Antibody variants against Rhizobium FixW

A tyrosine set in a loop between two cysteines is the landmark of this site on FixW, a nitrogen fixation protein from Rhizobium. The binder is an antibody Fv. Nothing here is measured: all structures and effects on binding are a model's predictions.

Target: MTSSLNLGSPAPSIKVQNWLRGEPLSHFQLGKIYIVEFFSTTCGYCGPELSDLAKLHEKFSDTGVEFIGIAASEKAATADDARARVDASITKSLPNTNIRMGFDHSGEMDEDWLKASLSFHVPKTFVVDGDGSIAFIGDLLMIEDVLPKVIDGSWRASAEAKNAEEERIAEGETYAAQIVS

Starting design: VH: EVQLLESGGGLVQPGGSLRLSCAASGFTFSKYALSWVRQAPGKGLEWVSSIINRGDNTYYADSVKGRFTISRDNSKNTLYLQMNSLRAEDTAVYYCARLSNPLGPWHSALDVWGQGTTVTVSS VL: QAVLTQPASLSASPGASASLTCTLRSGLDVDDDFIYWYQQKPGSPPQYLLRYLFDFVKQQGSGVPSRFSGSKDASANAGILLISGLQSEDEADYYCMIWYEYGAVFGGGTKLTVL

Modelled complex:
């Protein structure tokens, strides 16, 4: 198994059936940078990560960068049960947020974003650059360092970006190779 | 050879203070997040605190929040734990440990451990 | 309710297998989290053994024999450390761990006796 969603790849479509907070989004707009944070309601450290997402949203509020949270692989028996769990989790972690928060029960976002990038666990952070390409796949903690460089255009060609992407891919392929042996 | 060595443990009265150090060698210290984990006599492991490679994000267990301060000096390859307002329940062996993923502290194993330093809080 | 629950002790014979469980509390899903395993022998610091998310996303610690493996029992909401071909040196305390909230949480540990 190899990574098919990488630094420089076109971002996949947003396939969210349910938007629980903020304005719905169906397409990435050219010229806008997006932070897409994947989480789950049963992940033990995803709540604190959502709180940190809100802090970053505030910090970068004057930049025009858009922030999105996605629950993509809830294991509830029905979409309605999954919706209720996601809504409760967002309310607990992000009371009164206007950040776009969505939920996909179909598995398509998990397949197209997480599995495609060999990102086998949440939370996971994606940055979509102004040209619609992936600029970063990694941890939210890196965003304070990464995002200013994406905004000024220096990130994607940097040695830092290339090294981070190589390590991410190597780790993901190492896990994938363990299946075959 | 990757090594971590704790020091600074000792006997202290309740309400007292103590500063632990962890000297690192054999790896690029500034690239790695680090943690303190403690073990009370005859008890299990308890995570205490973590600090990222840059030193600007710190995390604490609820049991020590507001009393303990984790810090690092990358120029000296040293991790610190300042412990204030010590209580009897802080009596433990304190280990420092390295997180295995240099690029991100989460989803990471504590892959290298020191030998520990003993803190005893007793009247 | 403790975040992670482990049985306090387990005994098994040399050459047999031991299955050590680590149960997550209700509200957490074992399938969402890496389960980390550590071994601690008396008088020594813990040593990292392995982590397991699912069969194609796992990692063995450096120098850890392949007779140590991870798995999960989703119906029990539990991670499992399997030790096959038990040797006397496997007598130790075993801790599971997950990342939870802004830090790590350990189970209470299982003392494995090899008789």

Numbering is sequential along each chain and follows no antibody scheme. At the start, light-chain CDR-L1 and CDR-L3 meet that tyrosine, target Y45, and its neighbours T42 and G44, with CDR-L3 reaching on to target P48 and D52 in a helix. CDR-L2 lies against target F120 and H121, while the heavy chain covers target L141. Each trial is compared with the parent, the best design so far.

1. Light-chain F34N/E101L ranks worse, and the parent stays. In the parent, F34 of CDR-L1 rests on target H121, while E101 of CDR-L3 touches target P48 and makes a backbone-to-backbone hydrogen bond with G44. The variant cannot be placed reliably on the target, so its contacts are unknown, and neither mutation can be blamed alone.

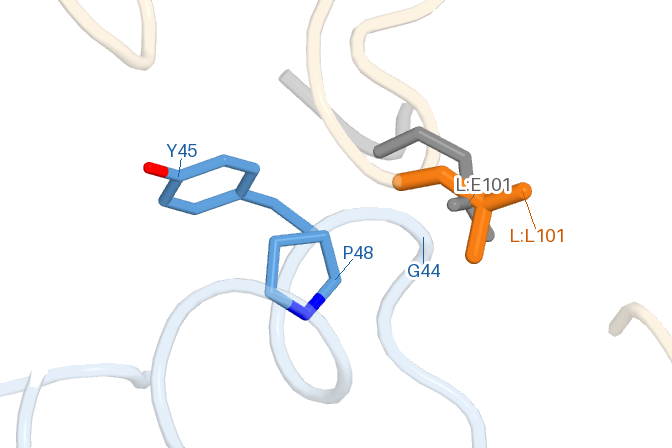
Light-chain E101L beside target G44, Y45 and P48, with the old side chain gray, the new one orange and target residues blue. Dashes in these pictures mark polar contacts in a single prediction; the description keeps to bonds found in a majority of the models.

2. Light-chain W99Y/Y102V also ranks worse and is dropped. Both mutations shrink aromatic side chains in CDR-L3, where W99 lies against target Y45, and Y102 touches and hydrogen-bonds to target P48 and D52. Lost surface and hydrogen bonds may be the cause, but there is no dependable model of the new complex.

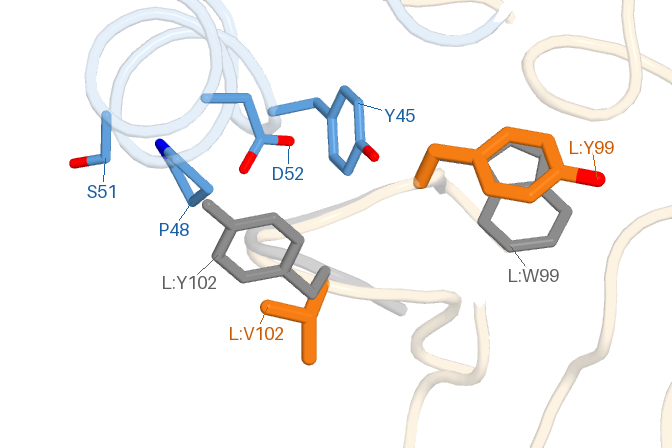
Light-chain W99Y/Y102V with target Y45, P48, S51 and D52.

3. Heavy-chain L103R with light-chain Y102R ranks far better and becomes the parent. In CDR-H3, leucine only touches target A164 and E167, whereas arginine forms a salt bridge with E167. Light-chain R102 stays against target P48 and replaces tyrosine's hydrogen bonds with a salt bridge to D52, despite the nearby positive charge of target K55. Elsewhere, target K75 switches its salt bridge from light-chain D32 to D31. Matching the target's acidic groups plausibly drives the gain, though the two arginines are not tested apart here.

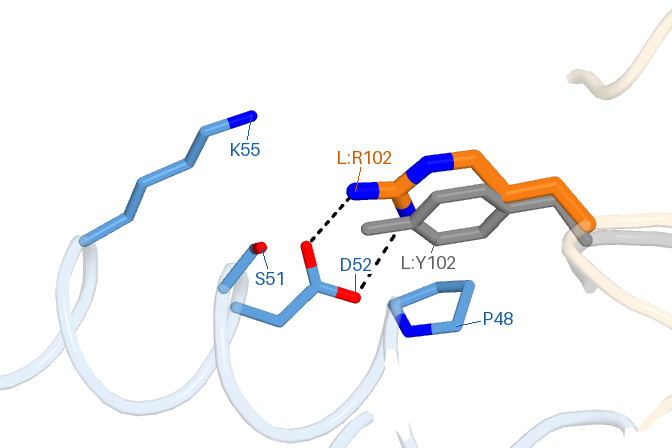
Light-chain Y102R with target P48, S51, D52 and K55.

4. Heavy-chain R103Y ranks about the same, so the parent keeps arginine. Tyrosine gives up the salt bridge but lies against target N163 and E167, and the heavy-chain contacts around target L141 rearrange. The E167 salt bridge thus seems replaceable, hinting that light-chain R102 matters more in trial 3.

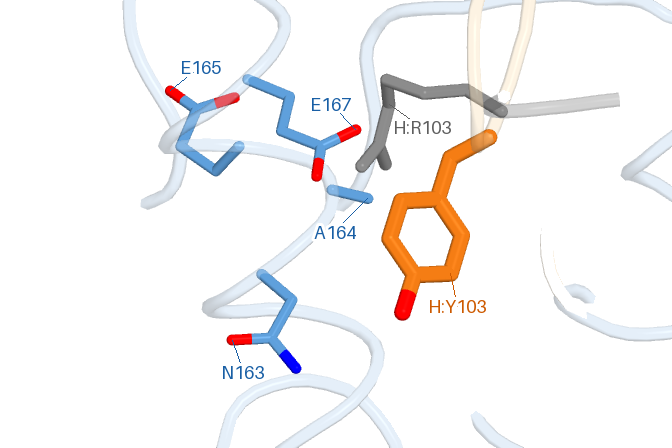
Heavy-chain R103Y with target N163, A164, E165 and E167.

5. With light-chain L28Y/F34Y, the design ranks worse, and the parent stands. In CDR-L1, L28 only grazes target T42 and G44, while Y28 settles against G44. Either ring at light-chain position 34 meets target H121. Nearby, light-chain D33 loses its hydrogen bond to the target G44 backbone, so the added bulk may disturb the loop's fit.

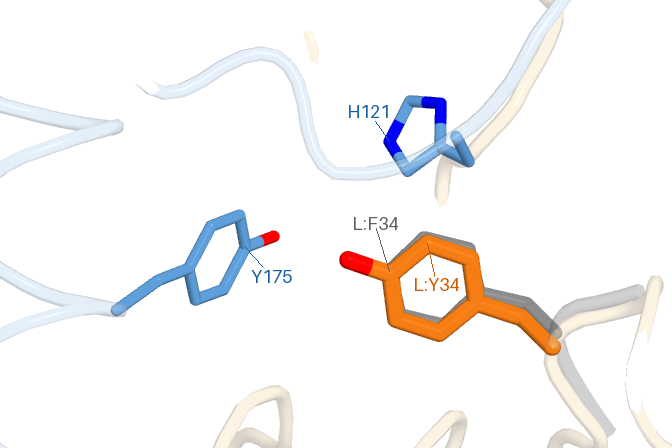
Light-chain F34Y with target H121 and Y175.

6. Light-chain D32L ranks better and is carried forward. This CDR-L1 aspartate touches target T42 and C43 and hydrogen-bonds to both. Leucine keeps the packing without the hydrogen bonds, and heavy-chain R54 gains a salt bridge to target D145. Burying a carboxylate means stripping away its water, and a likely reading is that the hydrogen bonds here do not repay that cost.

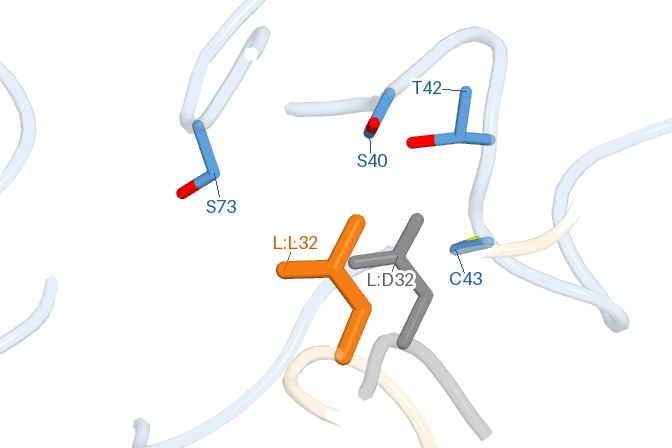
Light-chain D32L with target S40, T42, C43 and S73.

7. Light-chain L28E/Y100I ranks far worse and is discarded. The parent's L28 sits at the fringe of target T42, C43 and G44, and its Y100, in CDR-L3, covers G44. No trustworthy bound arrangement emerges for the variant. Glycine exposes flat backbone that may suit a ring better than branched isoleucine, but the new charge could equally be responsible.

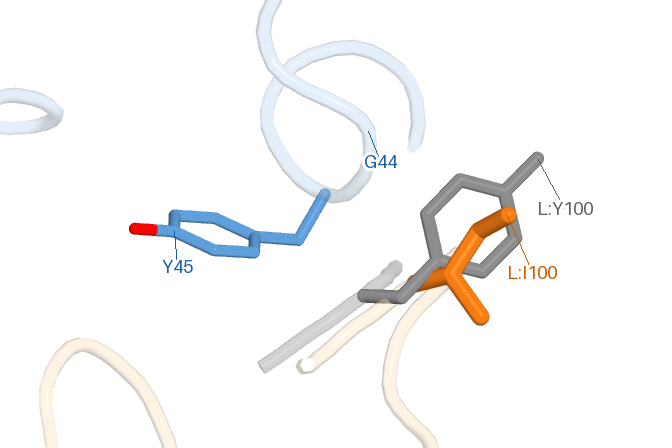
Light-chain Y100I with target G44 and Y45.

8. Light-chain D33N ranks about level with the parent and is not adopted. Aspartate at this CDR-L1 position hydrogen-bonds to the target G44 backbone. Asparagine keeps that bond, adds one to the target T42 backbone and touches C43, while light-chain L53 loses contact with target F120 and H121. The negative charge appears dispensable, and extra local contacts need not improve the whole design.

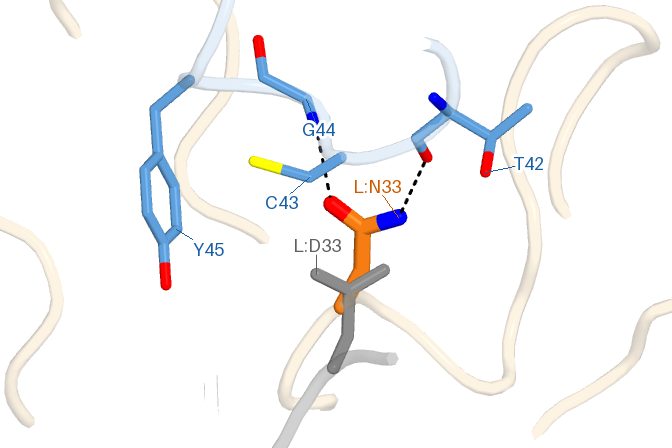
Light-chain D33N with target T42, C43, G44 and Y45.

9. Heavy-chain I52V ranks worse, so isoleucine remains. From CDR-H2, I52 presses against L141 on a target helix, whereas valine, one carbon smaller, makes no lasting contact with the target. This hydrophobic contact seems to depend on reach, which even a conservative mutation can remove.

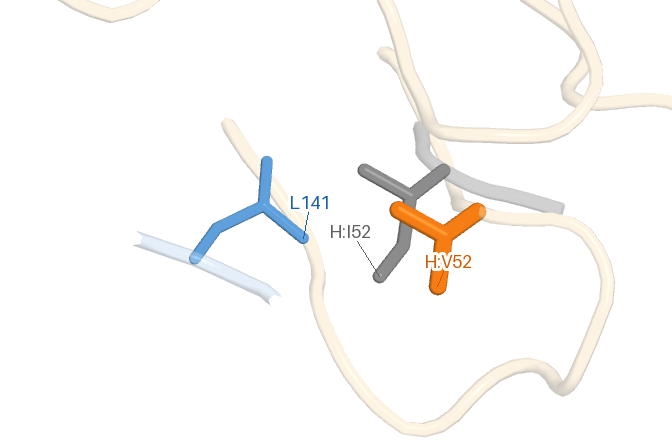
Heavy-chain I52V with target L141.

10. The light-chain pair F34Y/R102W ranks far worse and is set aside. The parent's F34 lies against target H121 and Y175, and its R102 pairs with target D52. Tryptophan is bulky and cannot form that salt bridge, but the modelled complex is too uncertain to show what happens. F34Y, also present in trial 5, may share the blame.

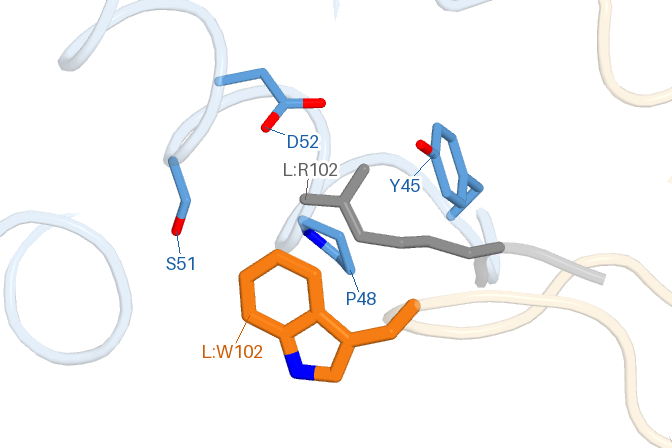
Light-chain R102W with target Y45, P48, S51 and D52.

11. Heavy-chain R103T with light-chain R102N ranks far worse, leaving the parent in place. Short, neutral side chains replace the arginines that pair with target E167 and D52, and the variant finds no convincing position on the target. Since heavy-chain position 103 tolerates losing its charge in trial 4, suspicion falls on light-chain R102N, although threonine is not tested alone.

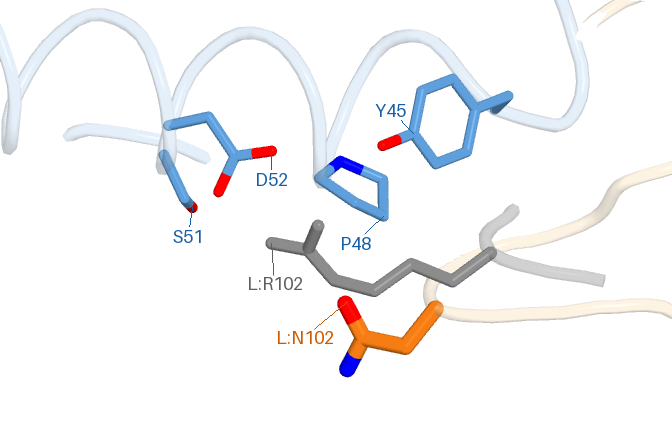
Light-chain R102N with target Y45, P48, S51 and D52.

12. Light-chain D33H/Y100F ranks better, giving a new parent. Histidine retains aspartate's hydrogen bond to the target G44 backbone and adds packing against C43 and Y45. Phenylalanine covers target G44 as tyrosine does, suggesting that the hydroxyl is unnecessary. A snugger, less polar surface over this loop may explain the gain, which belongs to the pair.

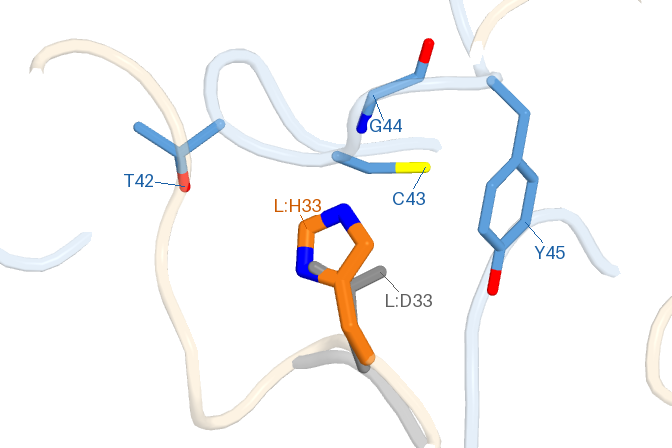
Light-chain D33H with target T42, C43, G44 and Y45.

13. Combining heavy-chain R103L and light-chain R102H ranks worse, and both arginines are retained. Leucine still touches target E167 and histidine still touches target P48, but the salt bridges to E167 and D52 are gone. As in trials 3 and 11, charge pairing seems to help at one or both positions.

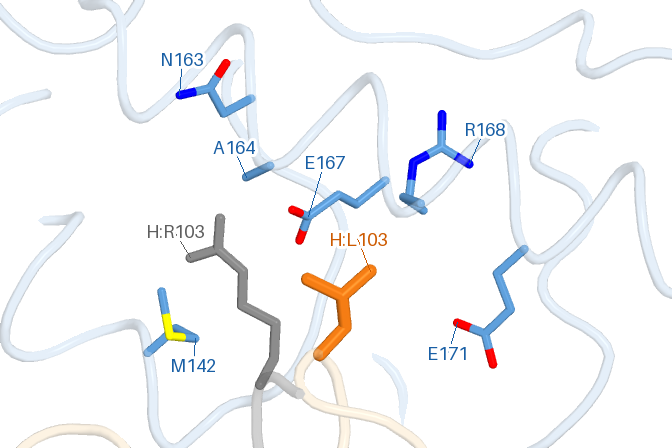
Heavy-chain R103L with target M142, N163, A164, E167, R168 and E171.

14. Light-chain L32I/H33N ranks better and is kept. Leucine touches target T42 and C43, isoleucine only C43. Asparagine gives up histidine's contact with target Y45, stays against C43, and hydrogen-bonds to the backbone of T42 as well as G44. Farther away, light-chain F56 and K58 gain contacts with target Q178, and heavy-chain I52 with L141. Asparagine brings no gain over aspartate in trial 8, so the benefit may come from isoleucine or from the combination.

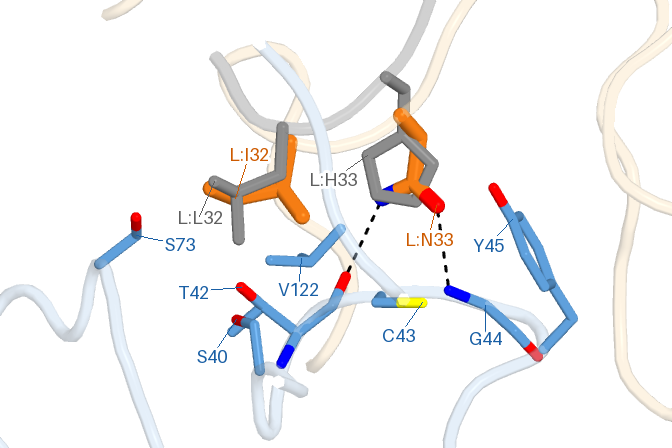
Light-chain L32I/H33N with target S40, T42, C43, G44, Y45, S73 and V122.

The design from trial 14 is the best overall and ranks far better than the start. It carries heavy-chain L103R and light-chain D32I/D33N/Y100F/Y102R, and its interface is predicted with confidence.

Final design: VH: EVQLLESGGGLVQPGGSLRLSCAASGFTFSKYALSWVRQAPGKGLEWVSSIINRGDNTYYADSVKGRFTISRDNSKNTLYLQMNSLRAEDTAVYYCARLSNPRGPWHSALDVWGQGTTVTVSS VL: QAVLTQPASLSASPGASASLTCTLRSGLDVDINFIYWYQQKPGSPPQYLLRYLFDFVKQQGSGVPSRFSGSKDASANAGILLISGLQSEDEADYYCMIWFERGAVFGGGTKLTVL

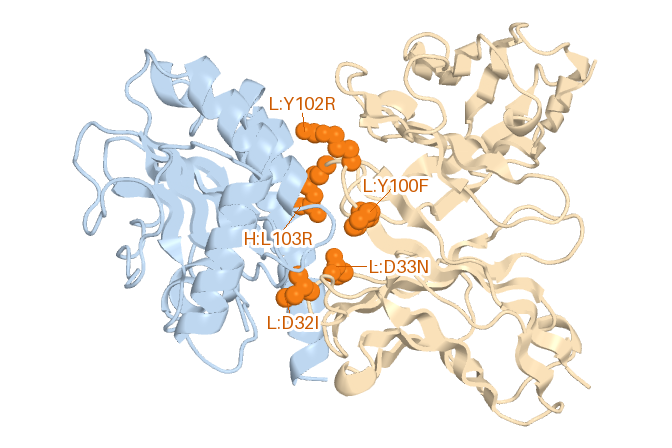
The whole final complex, with the target pale blue, the binder pale orange and side chains that differ from the start as orange spheres.

Against the target loop from T42 to Y45, the predictions favor an aliphatic side chain at light-chain 32 and a hydrogen-bonding partner for the target backbone at light-chain 33. The best design also keeps aromatic rings at light-chain 99 and 100, over target Y45 and G44. Beside target D52, the predictions favor a long, positive arginine at light-chain 102, although that evidence comes entirely from paired mutations.

At target L141, they favor a hydrophobic side chain with isoleucine's reach at heavy-chain 52. Heavy-chain 103 is more permissive: tyrosine serves about as well as arginine, which in the final model rests against target D139 instead of pairing with E167.

The predictions argue against shortening heavy-chain I52 or returning aspartate to light-chain 32. Less certainly, because the mutations come in pairs, they also discourage replacing light-chain R102, removing the ring at light-chain 100, and the substitutions tried at light-chain L28, F34, W99 and E101.